The starting design is a nanobody that sits against a helix and the adjoining loops of the Burkholderiales UPF0250 protein BPP0168, touching them with CDR2, CDR3 and part of its framework.

Target sequence: MHNIPPEESLIEYPSDFPIKVMGKQHPEFAQTLTEVVLQFDPAFDPASVEMRPSKGGNYMGLTFTVRATSREQLDSLYRALHGHPMVSIVL

Starting nanobody: EVQLVESGGGLVQPGGSLTLSCAASGFTVSTLPMAWYRQAPGKKRELVAYIWTDGRTHYMKSVKGRFTISRDNAKNSVYLQMNSLRAEDTAVYYCAAIDFGKARAYWGQGTLVTVSS

Co-folded model of the target and the binder:
């Protein structure tokens, strides 16, 4: 989980904030996680999802560049992604 | 070759209605998420409506309740029903297919919608 102490945070809101997610290859991986992102950023552009398979091809990396509107919204999105059964790592 | 062809744009009065159509070829519309985007002059392209492969839908806040995205698998087409149109809905509207399996999106040429009295 990504945490930044409030006193040391320089995150400007609203801003475009990249979130990287890794999980095992699955045909529904990108679509399913895009649905999660849309719950927290309803204006998120699904065509902007970046996808990078691992060297061995067993894992897929997704980058969601979201419109972060508050610390609370961003933390809630991180928790939803981190807790998702298809997700191994959130960076 | 994947192709998306939009039609149905035009001039309409505020409060009016318009239906956009997107005819797809080169793939079956039920197999990819489909979307309508729009771009007004001097503004960024924005997602308007999105339909998942299972038929669930998502809308931007300003159009929810007024616009409806739908899919007709027999005609291999996607539609955007636009009701209660406002001047701020004036834009070029684009149909898109998002192929996560190939890490790309396919775009139509766009169809202009002008909402003016």

All the structures and binding effects here are predictions, and none has been measured. Numbering is sequential along each chain and follows no antibody scheme.

CDR2 covers the helix. Its Trp52 lies across target Gln31, Thr34, Glu35 and Leu38, while its Thr53 hydrogen-bonds to Gln31, its Arg56 pairs with Glu35, and its His58 meets Leu38 and Pro42. Binder Leu47, Tyr50 and Ile98 gather around target Pro46, and framework Tyr37 hydrogen-bonds to target Asp45 and the Ala47 backbone. From CDR3, Phe100 settles among target Ala30, Gln31, Val49 and Met51.

The p.Thr53Asn mutant is built from the starting design and is predicted to bind about equally well. Asparagine keeps the hydrogen bond to target Gln31, so either small polar side chain seems to serve. Thr53 stays.

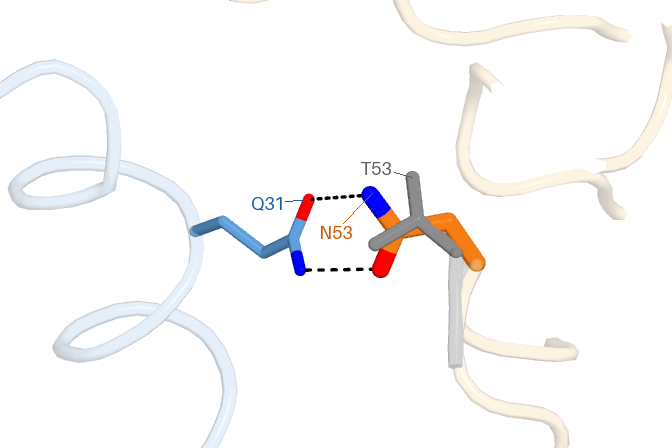
The p.Thr53Asn substitution, with the old side chain in gray, the new one in orange and target Gln31 in blue. Here and below, any dashes link polar atoms that lie close in one sampled model; the text goes by what most predictions agree on, which may be fewer bonds.

Two substitutions are made together, p.Tyr50Trp and p.Arg56Asp, and the predicted outcome is a steep decline in binding. The mutant cannot be placed reliably on the target. A larger ring may crowd target Pro46, and aspartate puts a negative charge where arginine paired with target Glu35, but this mutant cannot separate the two effects.

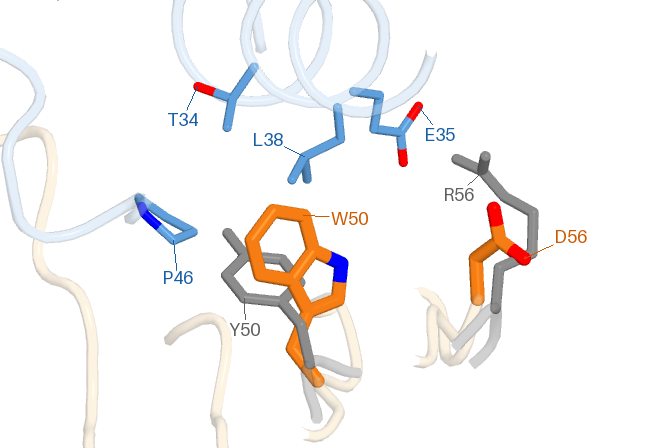
The p.Tyr50Trp and p.Arg56Asp substitutions, with target Thr34, Glu35, Leu38 and Pro46.

What p.Tyr50Trp and p.Phe100Glu do together, basically, is sharply reduce predicted binding. No dependable binding mode emerges. Moving a carboxylate into the largely nonpolar patch around target Val49 and Met51 should carry a desolvation cost, though the tryptophan may contribute too.

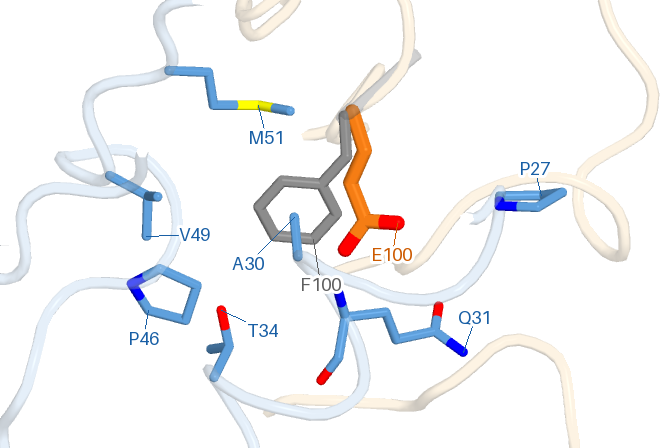
The p.Phe100Glu substitution, laid onto the earlier design's pose, with target residues including Ala30, Gln31, Val49 and Met51.

My read on p.Phe100Met is a large loss in predicted affinity. Methionine is hydrophobic, yet the nanobody's position becomes uncertain. I infer that the patch formed by target Ala30, Gln31, Val49 and Met51 prefers a flat, rigid ring to a flexible chain.

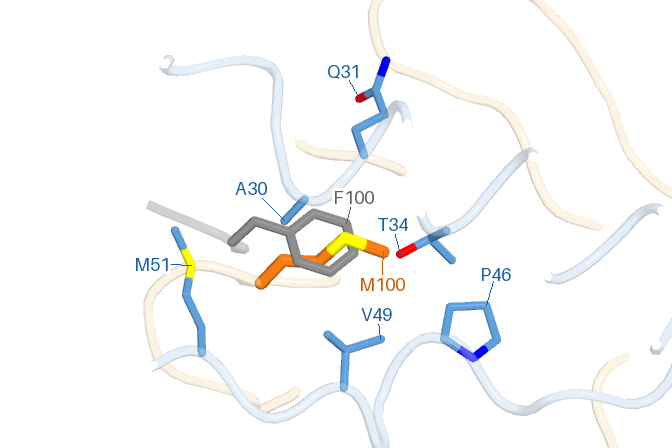
The p.Phe100Met substitution among target Ala30, Gln31, Thr34, Pro46, Val49 and Met51.

The p.Trp52Phe mutant, also built from the starting design, is predicted to be the stronger binder. The smaller ring keeps target Gln31 and Glu35 but gives up Thr34 and Leu38, and binder Tyr50 now reaches Leu38. Perhaps trimming the indole lets the neighboring rings fit the helix more comfortably. This becomes the best design so far.

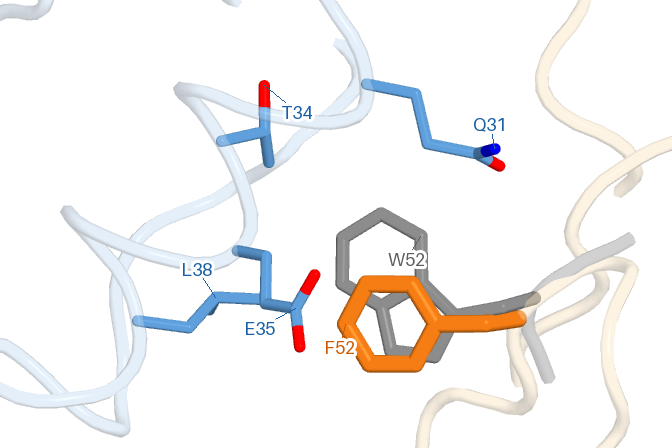
The p.Trp52Phe substitution against target Gln31, Thr34, Glu35 and Leu38.

The binder next receives p.Tyr50His, and computed binding falls a long way. Tyrosine rested on target Leu38 and Pro46, whereas histidine yields no convincing complex. A smaller, more polar ring is probably a poor partner for those two nonpolar side chains.

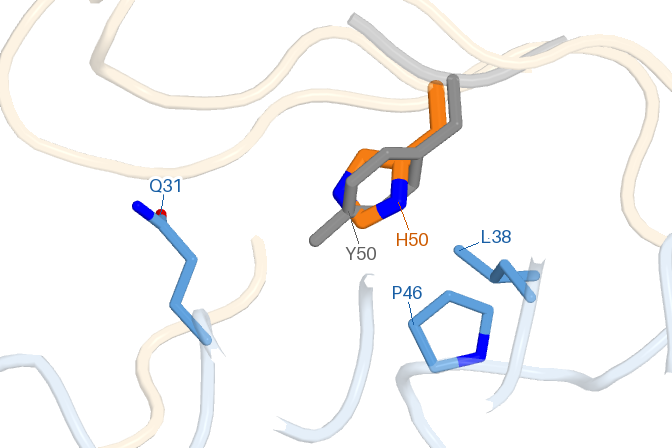
The p.Tyr50His substitution beside target Gln31, Leu38 and Pro46.

The effect of p.Tyr50Trp with p.Tyr59Leu is to cut expected binding severely. The new contacts cannot be trusted. Binder Tyr59 only grazed target Pro42, while Tyr50 lay against target Leu38 and Pro46, so I suspect the tryptophan, without being able to clear the leucine.

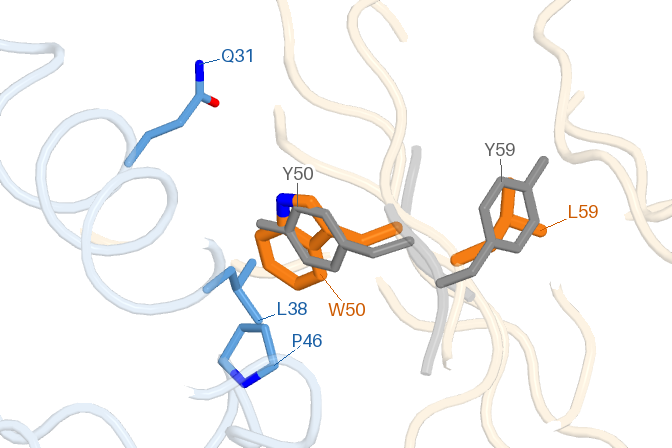
The p.Tyr50Trp and p.Tyr59Leu substitutions, with target Gln31, Leu38 and Pro46.

For p.Tyr50Trp with p.Phe52Tyr, I read the prediction as a major loss in affinity. Both rings grow, one facing target Leu38 and Pro46, the other Gln31 and Glu35, and no reliable arrangement results. Every mutant carrying Trp50 has fared badly, which suggests crowding, but each has carried a second substitution.

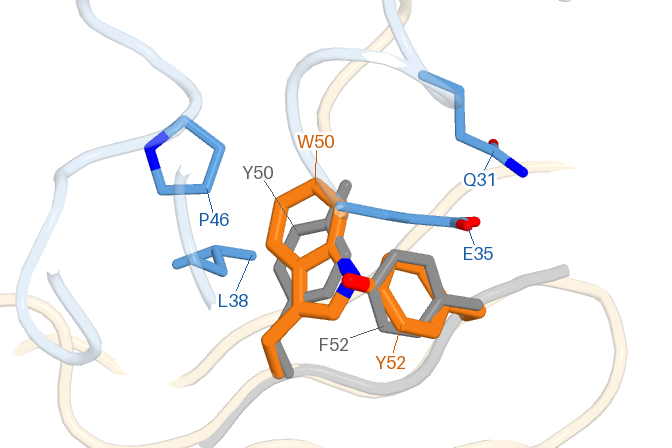
The p.Phe52Tyr and p.Tyr50Trp substitutions, with target Gln31, Glu35, Leu38 and Pro46.

Built from the best design so far, the p.Arg56Lys mutant is predicted to be neither clearly stronger nor weaker. Lysine preserves the salt bridge to target Glu35, suggesting that the charge matters more than the group carrying it. Arg56 is retained.

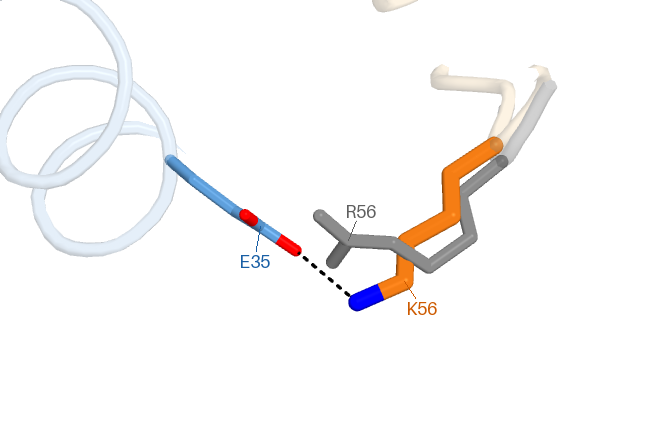
The p.Arg56Lys substitution opposite target Glu35.

With p.Asp54Ser, the outcome for modelled binding is an improvement. Neither side chain touches the target consistently, but nearby contacts change. Binder Pro33 and Thr53 now press against target Gln31, and the Thr53 backbone gains a hydrogen bond to it, while Tyr50 loses target Leu38. The benefit looks indirect, possibly through the way CDR2 settles. Ser54 joins Phe52 in the best design so far.

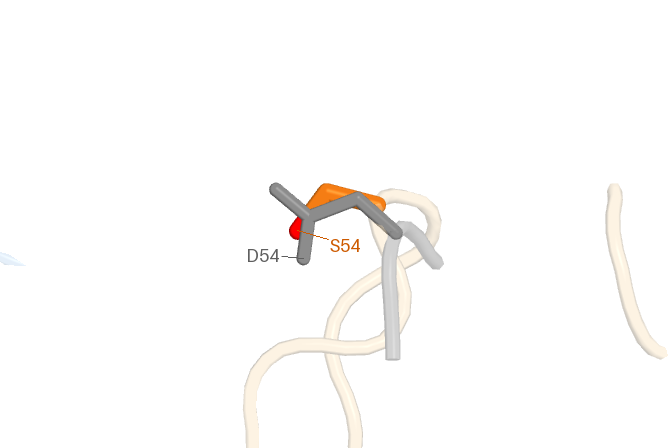
The p.Asp54Ser substitution, with no target residue close enough to be drawn.

What p.Pro33Thr and p.Phe100Ile do is greatly weaken predicted binding. The complex is too uncertain to inspect. The proline that met target Gln31 is gone, and a branched aliphatic side chain replaces the ring beside target Val49 and Met51. That fits a need for an aromatic at binder position 100, although either substitution could be responsible.

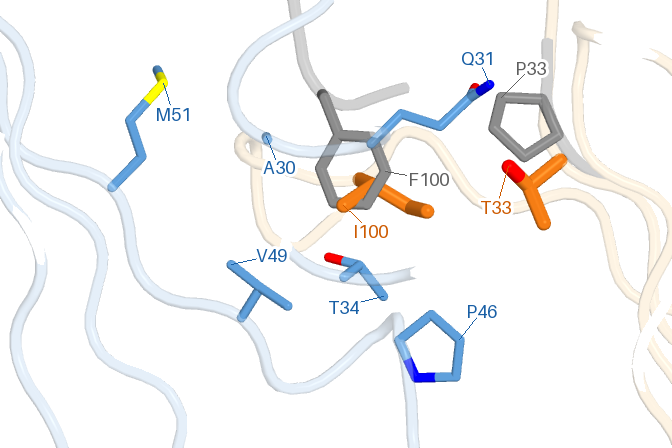
The p.Phe100Ile and p.Pro33Thr substitutions, with target residues including Ala30, Gln31, Val49 and Met51.

My reading of p.Tyr50Arg with p.Ile98Tyr is a heavy loss in computed affinity. The old residues touched target Pro46 and Ala47, respectively, and the new ones have no well-defined placement. A charge beside the proline or a bulky ring beside the alanine could each spoil this small nonpolar contact.

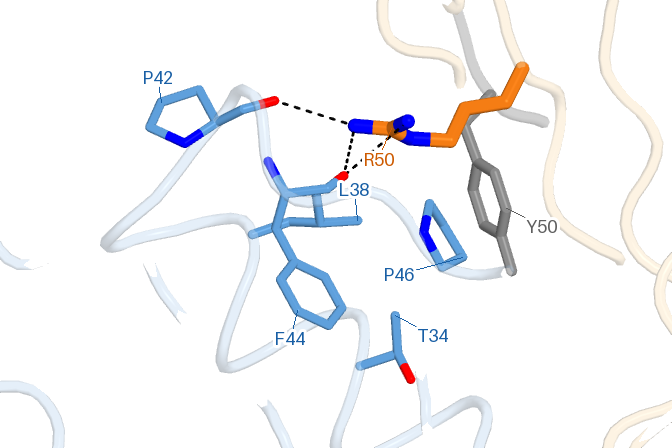
The p.Tyr50Arg substitution near target Thr34, Leu38, Pro42, Phe44 and Pro46.

The mutant combining p.Arg56Lys and p.Lys102Glu is expected to bind about as well as the best design so far. Lys56 again pairs with target Glu35 and also lies against it. Binder position 102 makes no lasting contact with either charge, which probably explains why the reversal is tolerated. Neither substitution is kept.

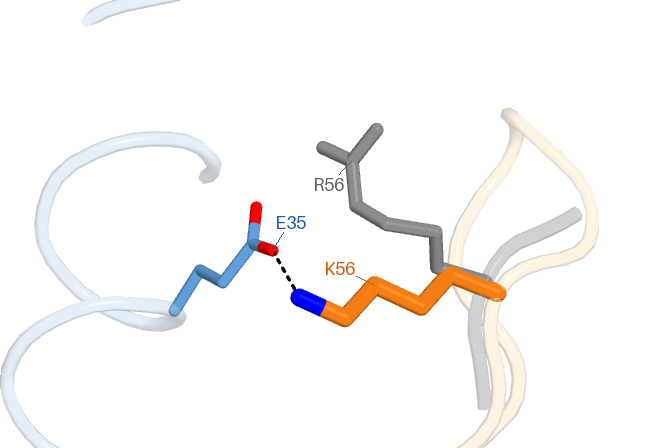
The p.Arg56Lys substitution next to target Glu35.

When p.Arg56Asp is made alone, the result is a decline in predicted binding. The salt bridge to target Glu35 disappears and aspartate finds no stable partner. Binder Tyr50 regains target Leu38, apparently without making up the difference. Taken with the lysine mutants, this argues for a positive charge at position 56.

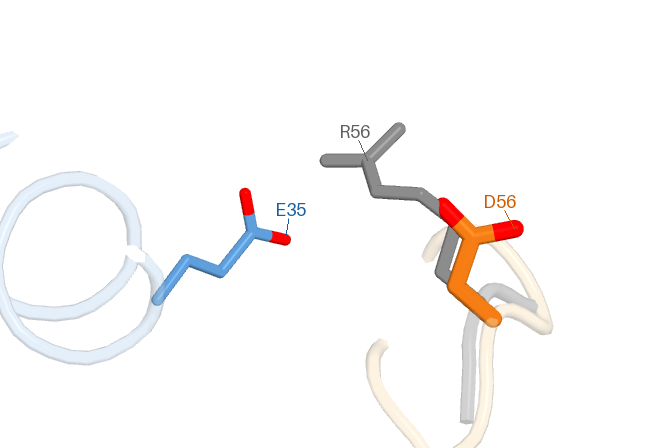
The p.Arg56Asp substitution, with target Glu35.

Together, p.Pro33Asn and p.Ala103Trp reduce modelled binding by a wide margin. Yet Asn33 hydrogen-bonds to target Gln31, Phe52 picks up target Leu38, and Trp103 spreads over target Met51, Pro53 and Met60, where alanine only brushed Met51. Binder Thr53 does lose its packing and backbone hydrogen bond to Gln31, which may matter, but the contacts do not readily explain so large a drop.

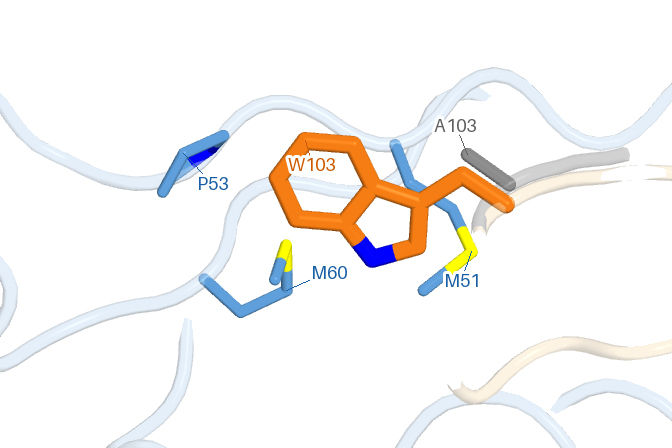
The p.Ala103Trp substitution beside target Met51, Pro53 and Met60.

My read on p.Phe100Tyr with p.Ala105Ser is a gain in predicted affinity. Tyr100 keeps the ring's contacts with target Ala30, Gln31, Val49 and Met51 and adds hydrogen bonds to Thr34 and the Pro46 backbone. Binder Arg56 and Ile98 also close up against target Glu35 and Pro46, respectively. Ser105, like alanine, only skims target Ala47, so the tyrosine hydroxyl is the likelier cause, though it is not tested alone. Both substitutions are kept.

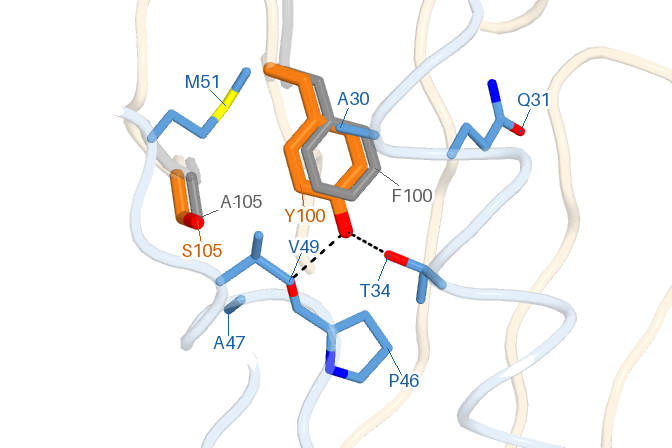
The p.Phe100Tyr and p.Ala105Ser substitutions, with target Ala30, Gln31, Thr34, Pro46, Ala47, Val49 and Met51.

The best design overall carries p.Trp52Phe, p.Asp54Ser, p.Phe100Tyr and p.Ala105Ser. It is predicted to bind far better than the starting design, and its interface is modelled with confidence.

Final nanobody: EVQLVESGGGLVQPGGSLTLSCAASGFTVSTLPMAWYRQAPGKKRELVAYIFTSGRTHYMKSVKGRFTISRDNAKNSVYLQMNSLRAEDTAVYYCAAIDYGKARSYWGQGTLVTVSS

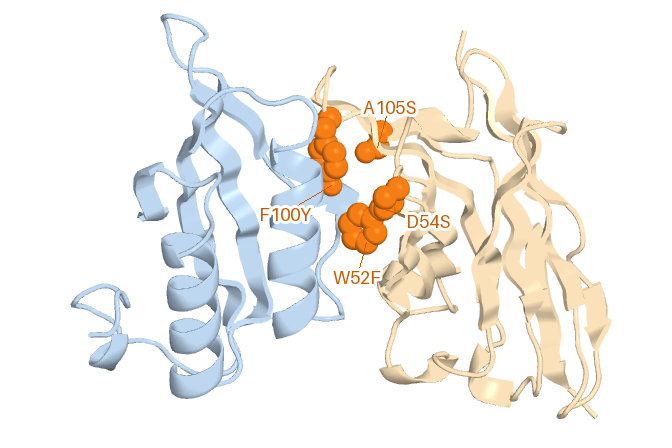
The whole final complex, with the target in pale blue, the binder in pale orange and the side chains that differ from the start as orange spheres.

Against this target, the predictions favor aromatic rings of well-matched size, edged by polar contacts. Binder position 100 is best served by a ring against target Ala30, Gln31, Val49 and Met51, probably tyrosine with its extra hydrogen bonds. Position 50 favors tyrosine over target Pro46, and position 52 prefers phenylalanine to tryptophan on the helix. Position 56 calls for arginine or lysine opposite target Glu35, position 53 accepts threonine or asparagine as a partner for target Gln31, and serine does better than aspartate at 54. The final model also uses binder Tyr37 and Arg45 at target Asp45, Leu47 at target Pro46, and His58 at target Leu38 and Pro42, though none of these is varied.

The predictions argue against histidine at binder position 50, an acid at 56 and loss of the ring at 100. With less certainty, since they come only in pairs, they also disfavor tryptophan or arginine at 50, bulkier residues at 98 and 103, and replacing Pro33, even where the new side chain adds contacts.